# Substitutions in a minibinder against mannose-6-phosphate isomerase

The target was mannose-6-phosphate isomerase from Marinitoga, possibly a single domain of it: MDEVLISKPLFIEKIWGNRRLNDLFNKKNMGKIGEVWLFSGVENYETSLIGIDSGKNYGTPSKLIKELIGLDFERFPLLLKLISATQWLSIQVHPDDKFAKEIENEPWGKTEAWYFLNEKNEVFISNDIEENKKAILEQNWDGIFKPKILNKNDLLFIPAGVVHTLGPNSMMLEIQQTSNLTYRLYDWGRPREIHVEKGLRVLKDSPYIIANNFNEFKTQYFNIKRIKNKNAKIKGFGVYVSLNGFKTVVIPYNVEYKTDEEGLLFFL

The starting design was an 81-residue minibinder: FKIIVYMKKLSETEKKSRKKLVKKKFKDDDEAAKVLLQLIDSTSGDDYSNMIFEIDTASKKTKKKLVKLIKLAGFDFEDYD

Predicted structure:
Amino acid sequence: MDEVLISKPLFIEKIWGNRRLNDLFNKKNMGKIGEVWLFSGVENYETSLIGIDSGKNYGTPSKLIKELIGLDFERFPLLLKLISATQWLSIQVHPDDKFAKEIENEPWGKTEAWYFLNEKNEVFISNDIEENKKAILEQNWDGIFKPKILNKNDLLFIPAGVVHTLGPNSMMLEIQQTSNLTYRLYDWGRPREIHVEKGLRVLKDSPYIIANNFNEFKTQYFNIKRIKNKNAKIKGFGVYVSLNGFKTVVIPYNVEYKTDEEGLLFFL
Amino acid sequence: FKIIVYMKKLSETEKKSRKKLVKKKFKDDDEAAKVLLQLIDSTSGDDYSNMIFEIDTASKKTKKKLVKLIKLAGFDFEDYD
């Protein structure tokens, strides 16, 4: 490929969404947006990739895996979302790769990280298997639900199997393995399905990590780098998200990109 | 249990040496080893004097392993019960 691409976002209404994302993206005619999918190769929810110089529609991430990454995969291995909430999301957990493959017939699980965009985000996160099992079976989280506060530019790393949820007045970028597997453990009385059996089976006590003032954060599945300087030179595959307006630039492995504002680089 | 790690620059030689030691001593699926490898990989050549990773585990066994490995890797840290 001979140019960088722009990923055109998708807008997803959620019962816990708010008008913040509608205003930011000028989507006045939609209901309350909870998620903006900035880069997605998820079947039926793919972002269109447009040449920055040519205006050409190159198609979707699932059609361009080898051209973008330089390697082949069963599915595009990154999914990138902007999330803003006015209510707690469900208390939830995600399977690891083994469970996803063996039980769900999916290529991998859902390890993820959250980069916070505003102050005083409330999160709940727990890797205590015995407390989590008890809360699930009793449908009572009151005794262990002790939210943490995370602030702008903090990162929360959430391994598969660790119980978590996101609180009201939050805004963050989520980078994850490309998976829709979610087991809801508690949904605050809302009428959505609760997945007790699979939720119990996937619990793990893996450590989680909060990174403050990080420059790079590397994982088994994805890497994140802060680009503080406006004119940084990027070589190799990446998805670059500007922090002012969330323009999402997709950089093919054989194309060089020079940044024009502060952002985050997501890469493999 | 909570460990606060003060991240610092590691040379490429130091990274390679410390990763080799961790991989030699621990299996691929060891939780403490995975976290330490992730810490080592997350060091960068840029500004790192204020970079802090807070690690949380419910396992006393994993906490003890992490503290030992963080010391061996040469990171400054504080540990909490």
């Amino acid at each position: 490929m001979d140019e960088v691409l722009i990923s055109k976002p998708l807008f997803i209404e959620k019962i816990w969404g708010n008008r913040r994302l509608n205003d930011l993206f000028n989507k006045k005619n939609m209901g309350k947006i909870g998620e903006v999918w900035l880069f997605s190769g998820v079947e039926n929810y793919e972002t269109s990739l447009i040449g920055i110089d040519s205006g050409k529609n190159y198609g979707t991430p699932s059609k361009l895996i080898k051209e973008l990454i330089g390697l082949d995969f069963e599915r595009f291995p990154l999914l990138l979302k902007l999330i803003s909430a006015t209510q707690w999301l469900s208390i939830q957990v995600h399977p690891d790769d083994k469970f996803a493959k063996e039980i769900e017939n999916e290529p991998w699980g859902k390890t993820e990280a959250w980069y916070f965009l505003n102050e005083k985000n409330e999160v709940f996160i727990s890797n205590d298997i015995e407390e989590n099992k008890k809360a699930i079976l009793e449908q009572n989280w009151d005794g262990i639900f002790k939210p943490k506060i995370l602030n702008k530019n903090d990162l929360l790393f959430i391994p598969a199997g660790v119980v978590h949820t996101l609180g009201p007045n939050s805004m963050m970028l989520e980078i994850q393995q490309t998976s829709n597997l979610t087991y809801r453990l508690y949904d605050w009385g809302r009428p959505r399905e609760i997945h007790v059996e699979k939720g119990l089976r996937v619990l793990k006590d893996s450590p989680y990590i909060i990174a403050n003032n990080f420059n790079e954060f590397k994982t088994q599945y994805f890497n994140i780098k802060r680009i503080k300087n406006k004119n940084a030179k990027i070589k190799g595959f990446g998805v670059y998200v500007s922090l002012n307006g969330f323009k999402t630039v997709v950089i093919p492995y054989n194309v060089e990109y020079k940044t024009d504002e502060e952002g985050l680089l997501f890469f493999l | 249990f909570k460990i606060i790690v003060y991240m610092k620059k590691l040379s490429e030689t130091e990274k390679k040496s410390r990763k080799k030691l961790v991989k030699k001593k621990f299996k691929d699926d060891d939780e403490a080893a995975k976290v330490l490898l992730q810490l080592i990989d997350s060091t960068s050549g840029d500004d790192y004097s204020n970079m802090i990773f807070e690690i949380d585990t419910a396992s006393k066994k994993t906490k003890k392993k992490l503290v030992k490995l963080i010391k061996l890797a040469g990171f400054d840290f504080e540990d909490y019960d």

The site centred on target residues 204–219. The binder's strand 2 paired with the target strand at Y208–I210, its helix 2 lay across P207, F157 and F217–T219, and the intervening loop reached N213–N215. Below, residues numbered above 100 always belong to the target, and the rest to the binder.

All structures and outcomes were computed, not measured in an assay. Each variant was made from, and compared with, the best design so far, called the template.

## 1. D47N and F53Y

The backbone of binder loop residue D47 hydrogen-bonded to target N215, while F53, in strand 2, rested against I209, A211 and F217. Predicted affinity fell sharply. No reliable complex emerged. Burying a tyrosine hydroxyl among nonpolar groups may have been costly, but neither substitution was tested alone.

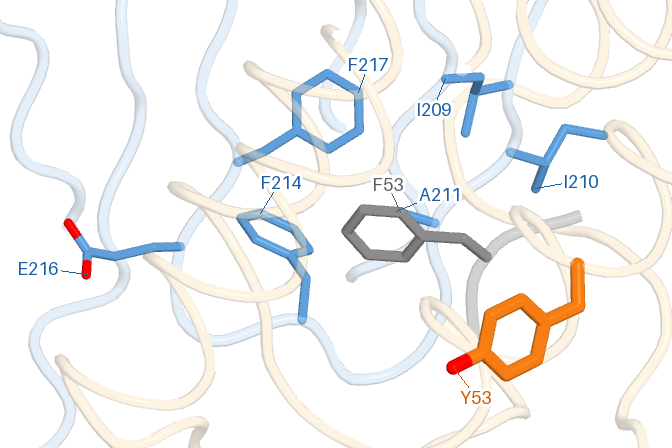
F53Y overlaid on the template's pose near I209, A211 and F217, with the old side chain gray, the new one orange and target residues blue. Only one of the repeated predictions is pictured each time, with dashes for its possible hydrogen bonds; the text follows the consensus of the predictions, so the two can differ.

## 2. Q38R and F53Y

F53Y was now paired with a substitution in helix 2, where Q38 contacted F157 and F217–T219 and hydrogen-bonded to the K218 backbone. This variant was expected to be a far weaker binder, and its placement was uncertain. The shared tyrosine was the common suspect, although arginine beside target K218 could also have been unfavorable.

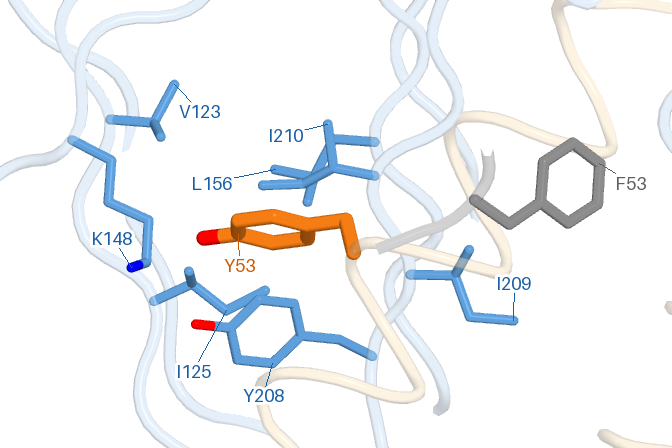
F53Y overlaid on the template's pose, with target I125, L156 and Y208–I210.

## 3. D56F

In strand 2, D56 made backbone hydrogen bonds to N127 and Y208, and its side chain also touched and hydrogen-bonded to Y208. The substitution was predicted to be highly deleterious. With no dependable pose, the cause could only be inferred: a bulky ring may have fitted poorly where the strands paired.

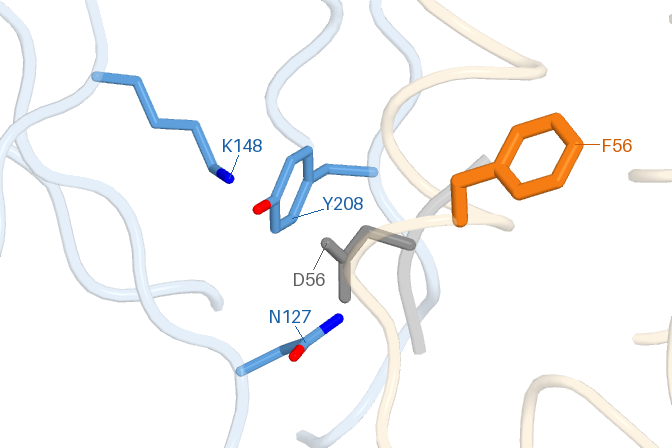
D56F overlaid on the template's pose beside target N127, K148 and Y208.

## 4. D46E and D56E

Two binder aspartates were lengthened: D46, which grazed N215 from the loop, and D56, which lay against Y208. The result was a much poorer predicted binder that could not be docked with confidence. Both charges were preserved, suggesting that side-chain length mattered, though the two effects were not separated.

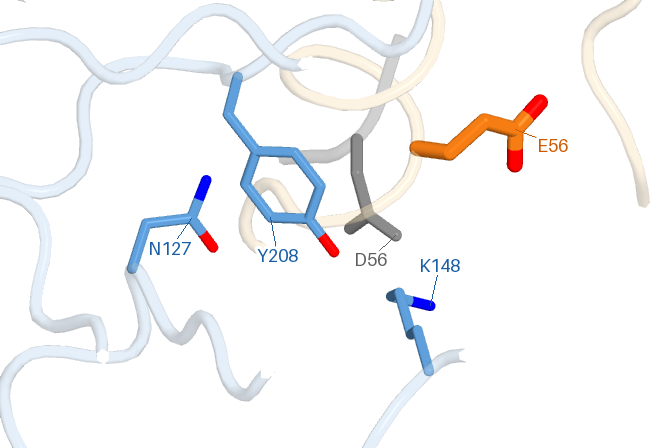
D56E overlaid on the template's pose near target N127, K148 and Y208.

## 5. E54D and L66V

E54 paired with the I210 backbone and leaned on that residue, while L66, in helix 3, brushed P207. Predicted affinity dropped steeply. D54 kept only the backbone bond, and V66 still brushed P207. Elsewhere, binder E31 gained a salt bridge to K204, but the Q38–K218 hydrogen bond and contacts with P207 and D128 disappeared. Aspartate's low strand propensity or valine's low helix propensity might have disturbed the fold.

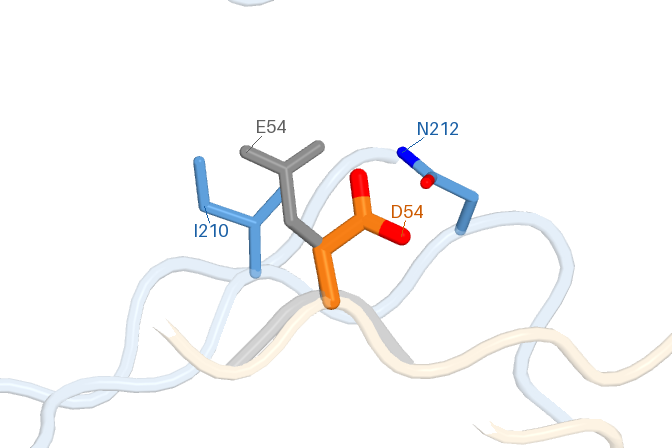
E54D beside target I210 and N212.

## 6. E54T

Here E54, the strand partner of target I210, was replaced alone. The change was predicted to be neutral, so the template stayed. Like aspartate, threonine kept the backbone bond and gave up the packing against I210. That packing therefore seemed dispensable, at least with a residue well suited to strands.

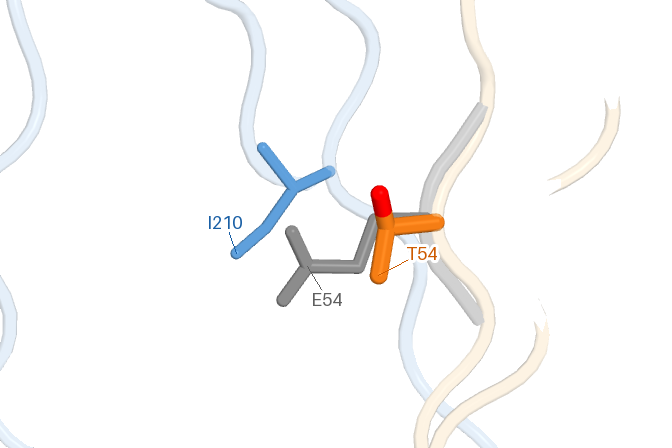
E54T next to target I210.

## 7. Y48L

Binder loop residue Y48 made only glancing contact with N215. Leucine was predicted to be harmless but offered no advantage, and it was not retained. L48 settled against N215 while binder M51 lost contact with N213, perhaps an even exchange.

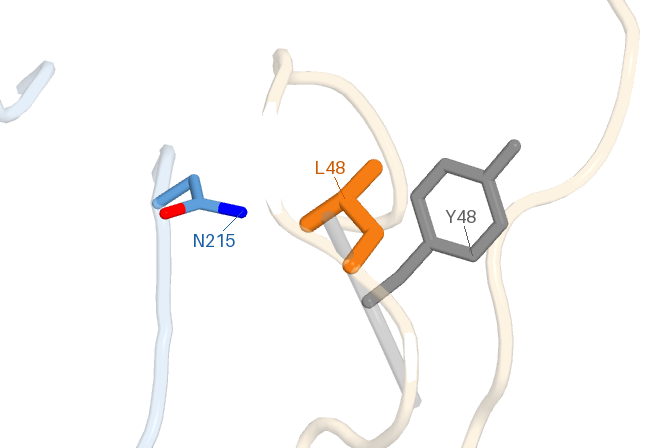
Y48L beside target N215.

## 8. I55V

I55, in strand 2, lightly touched P207, Y208 and I209. Predicted affinity rose, and this variant became the template. V55 touched the same residues just as lightly, but its surroundings changed. Binder L39 reached I209, I52 met N212, and D46 formed a salt bridge with K225, while the Q38–F217 contact and the D56 side-chain bond to Y208 were lost. Removing a methyl group may have let helix and strand settle differently.

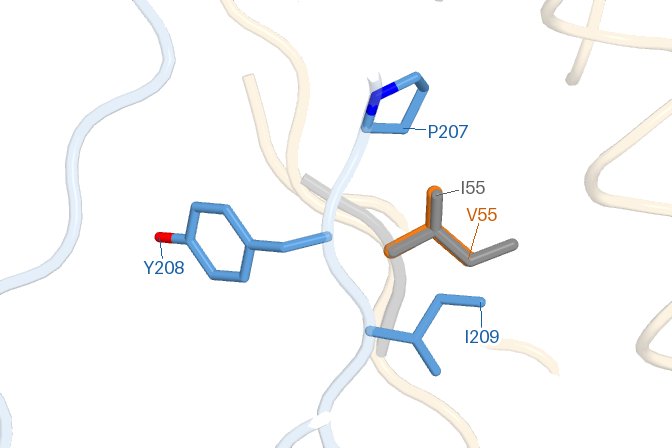
I55V alongside target P207, Y208 and I209.

## 9. D56F

In the V55 template, D56 still touched Y208 and made backbone bonds to it and N127. Phenylalanine was again predicted to be very harmful, and the model found no convincing complex. Because this template already lacked the side-chain bond to Y208, the ring's bulk or the missing charge was a likelier cause.

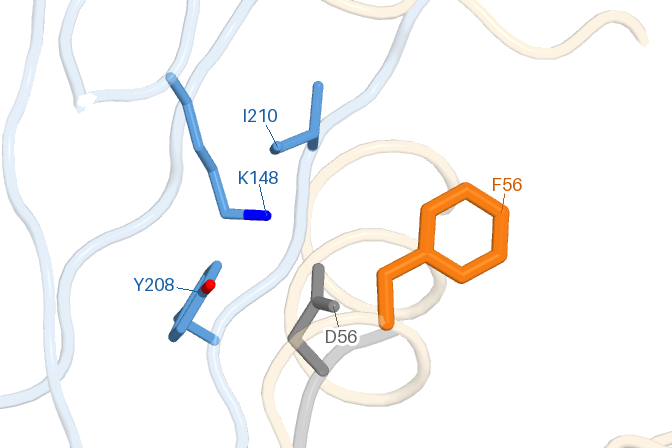
D56F overlaid on the template's pose near target K148, Y208 and I210.

## 10. E31H

E31, in helix 2, rested on P207 in this template. The histidine variant was expected to be a weaker binder. H31 contacted D205–P207 and hydrogen-bonded to D205, and Q38 gained contact with F157 and F217. However, the L39–I209, S44–E216 and D46–K225 interactions vanished. Accommodating the ring may have shifted the helix at the expense of more distant contacts.

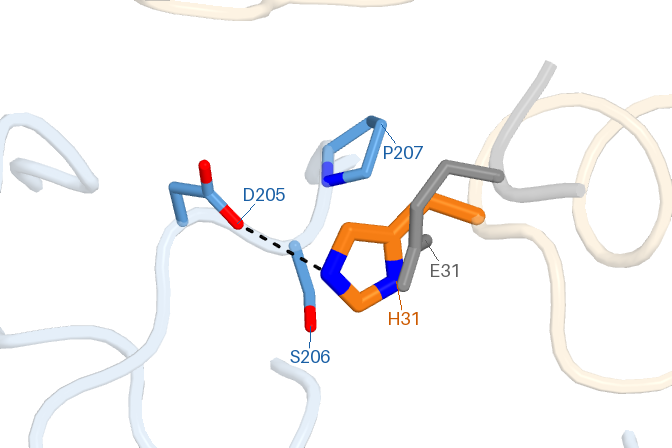
E31H against target D205, S206 and P207.

## 11. Q38M and M51N

Q38 now offered only its hydrogen bond to the K218 backbone, and loop residue M51 lay against F214. The pair was predicted to be beneficial and was carried forward with V55.

M38 nestled against F157, F217, K218 and T219, whereas N51 made no lasting target contact. Binder S44 gained hydrogen bonds to N215 and the E216 backbone, while the D46–K225 and D47–K228 salt bridges and an N50–N213 backbone bond were lost. Flexible, nonpolar methionine plausibly suited the aromatic patch, but the rearranged loop could equally have contributed.

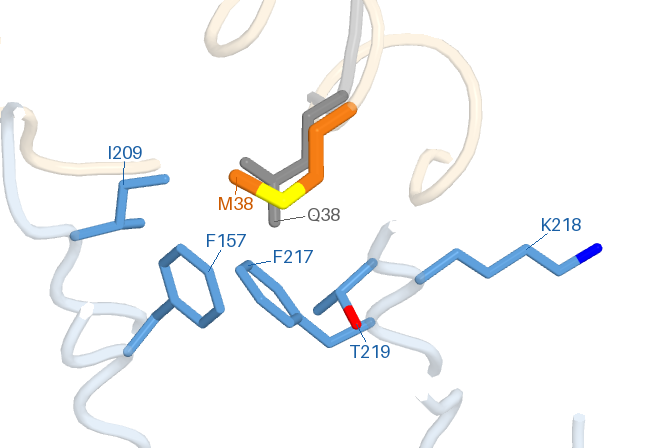
Q38M among target F157, I209, F217, K218 and T219.

## 12. E31K and T57V

E31 hydrogen-bonded to S206 and touched S206 and P207, and T57, in strand 2, also touched P207. Predicted affinity was essentially unchanged, and neither substitution was kept. K31 formed a salt bridge with D205, and both new residues contacted P207. Binder M38 and F53 reached I209, but A58 lost its hold on N127 and D128. The tolerated charge reversal suggested that position 31 did not require an acid.

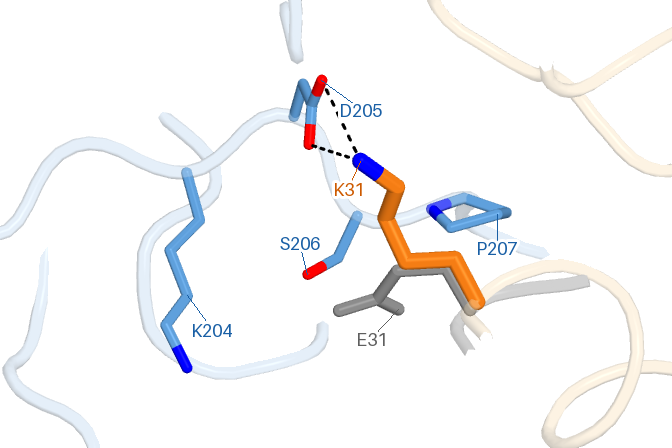
E31K near target K204, D205, S206 and P207.

## 13. D56F

D56 retained its Y208 contact and its backbone bonds to N127 and Y208 in the template carrying M38, N51 and V55. Phenylalanine gave a poorer predicted binder, though less drastically than before. F56 kept both bonds and lay against K148, Y208 and I210, but helix 2 lost the M38–K218, L39–I209 and S42–F217 contacts. Despite some gains elsewhere, the ring apparently fitted only by loosening the helix's grip.

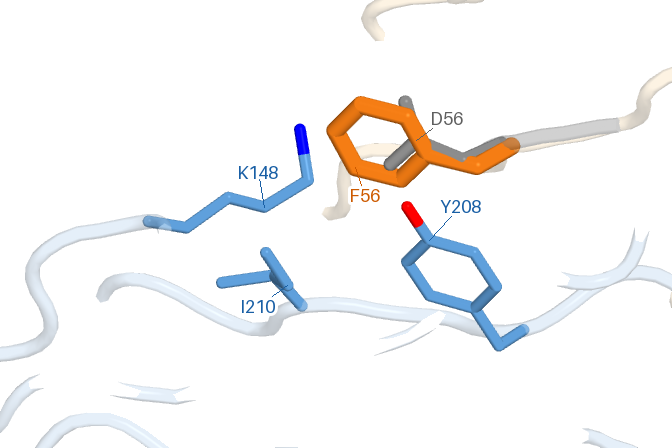
D56F against target K148, Y208 and I210.

## 14. E31Y and S44H

Both original residues made hydrogen bonds: E31 to S206, and loop residue S44 to N215 and the E216 backbone. Together the substitutions were predicted to be deleterious. Y31 touched S206 and P207 without a hydrogen bond, and H44 merely skimmed N213–N215. Binder F53 gained contacts, but M38 left K218 and L39 left I209. Either ring, or the lost polar bonds, could have been responsible.

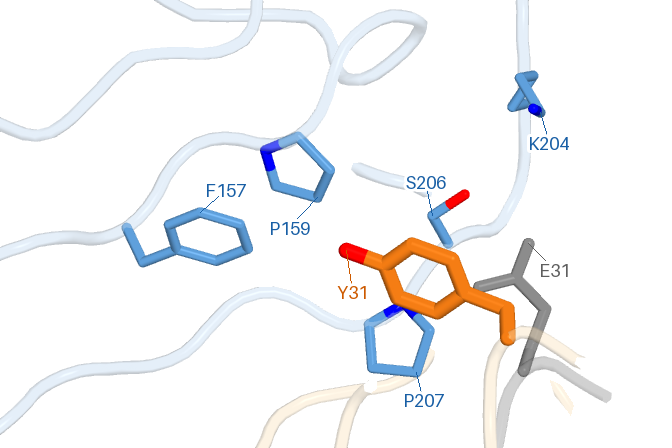
E31Y near target F157, K204, S206 and P207.

## 15. S49H

S49, in the binder loop, hydrogen-bonded to N213. The variant was expected to bind about as well as the template, which was retained. H49 replaced the bond with packing against N213, suggesting that this position accepted either interaction.

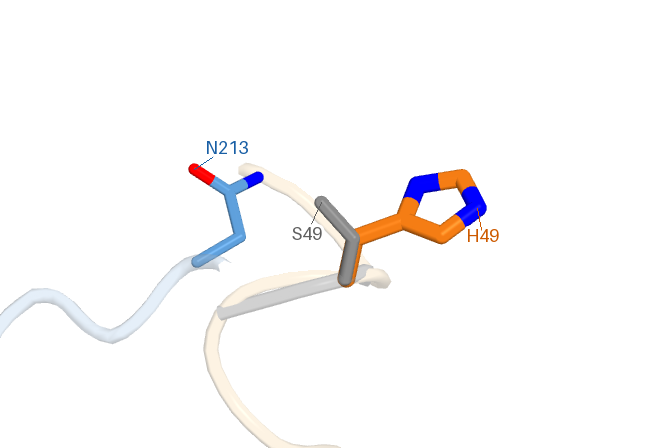
S49H beside target N213.

## 16. T57V

T57, which rested on P207, was now replaced alone. Predicted affinity held steady, and the template stood. Valine, similar in shape, kept the P207 contact. Binder F53 reached I209 and D56 regained its side-chain bond to Y208, while A58 traded N127 and D128 for D205. The threonine hydroxyl appeared unnecessary.

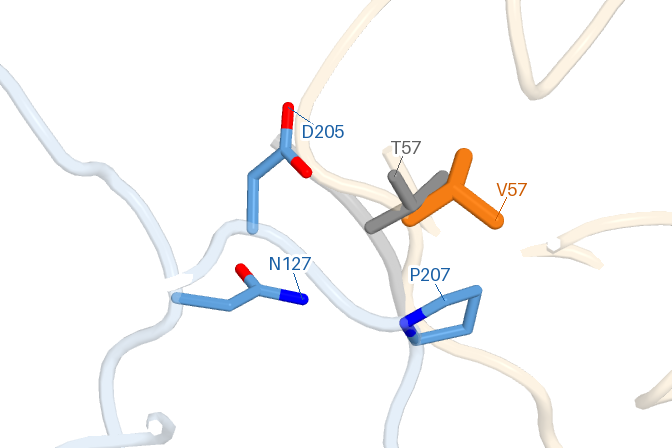
T57V with target N127, D205 and P207.

## The final design

The best design was variant 11, carrying Q38M, M51N and I55V: FKIIVYMKKLSETEKKSRKKLVKKKFKDDDEAAKVLLMLIDSTSGDDYSNNIFEVDTASKKTKKKLVKLIKLAGFDFEDYD

It was a better predicted binder than the starting design, with a confidently modelled interface.

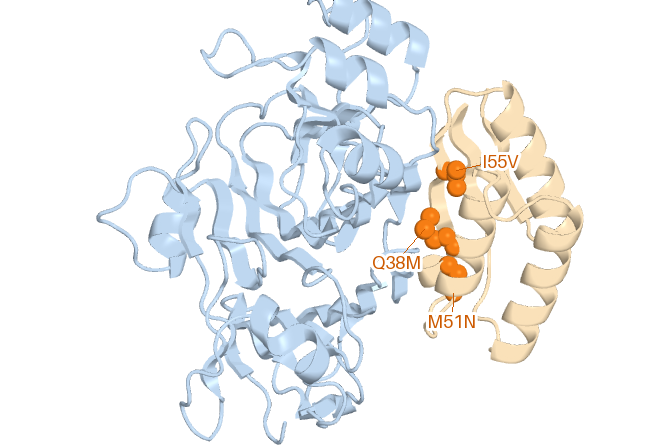
The final complex, with the target pale blue, the binder pale orange and the substituted side chains as orange spheres.

## What the predictions favored

The modelled interface rested on binder E54 and D56 pairing through their backbones with target I210 and Y208. The predictions favored glutamate or threonine at 54, valine over isoleucine at 55, aspartate at 56, and threonine or valine at 57. Beside this strand, binder V35, M38, L39 and F53 supplied nonpolar surfaces for target P207, F157, I209, A211 and F217. Methionine at 38 was favored in combination with asparagine at 51.

Polar contacts lined the edges. The small binder residues S42 and S44 hydrogen-bonded to the target's 215–218 stretch, and position 31 accepted a long side chain of either charge. Loop positions 48 and 49 tolerated the replacements tried.

The clearest substitution to avoid was D56F, which lowered predicted affinity in every template. Histidine at 31 was also disfavored. F53Y, Q38R, D56E, E54D, E31Y and S44H warranted caution, but appeared only in pairs. New local contacts did not by themselves raise predicted affinity, and the predictions favored keeping both the strand pairing and helix 2 seated on the target.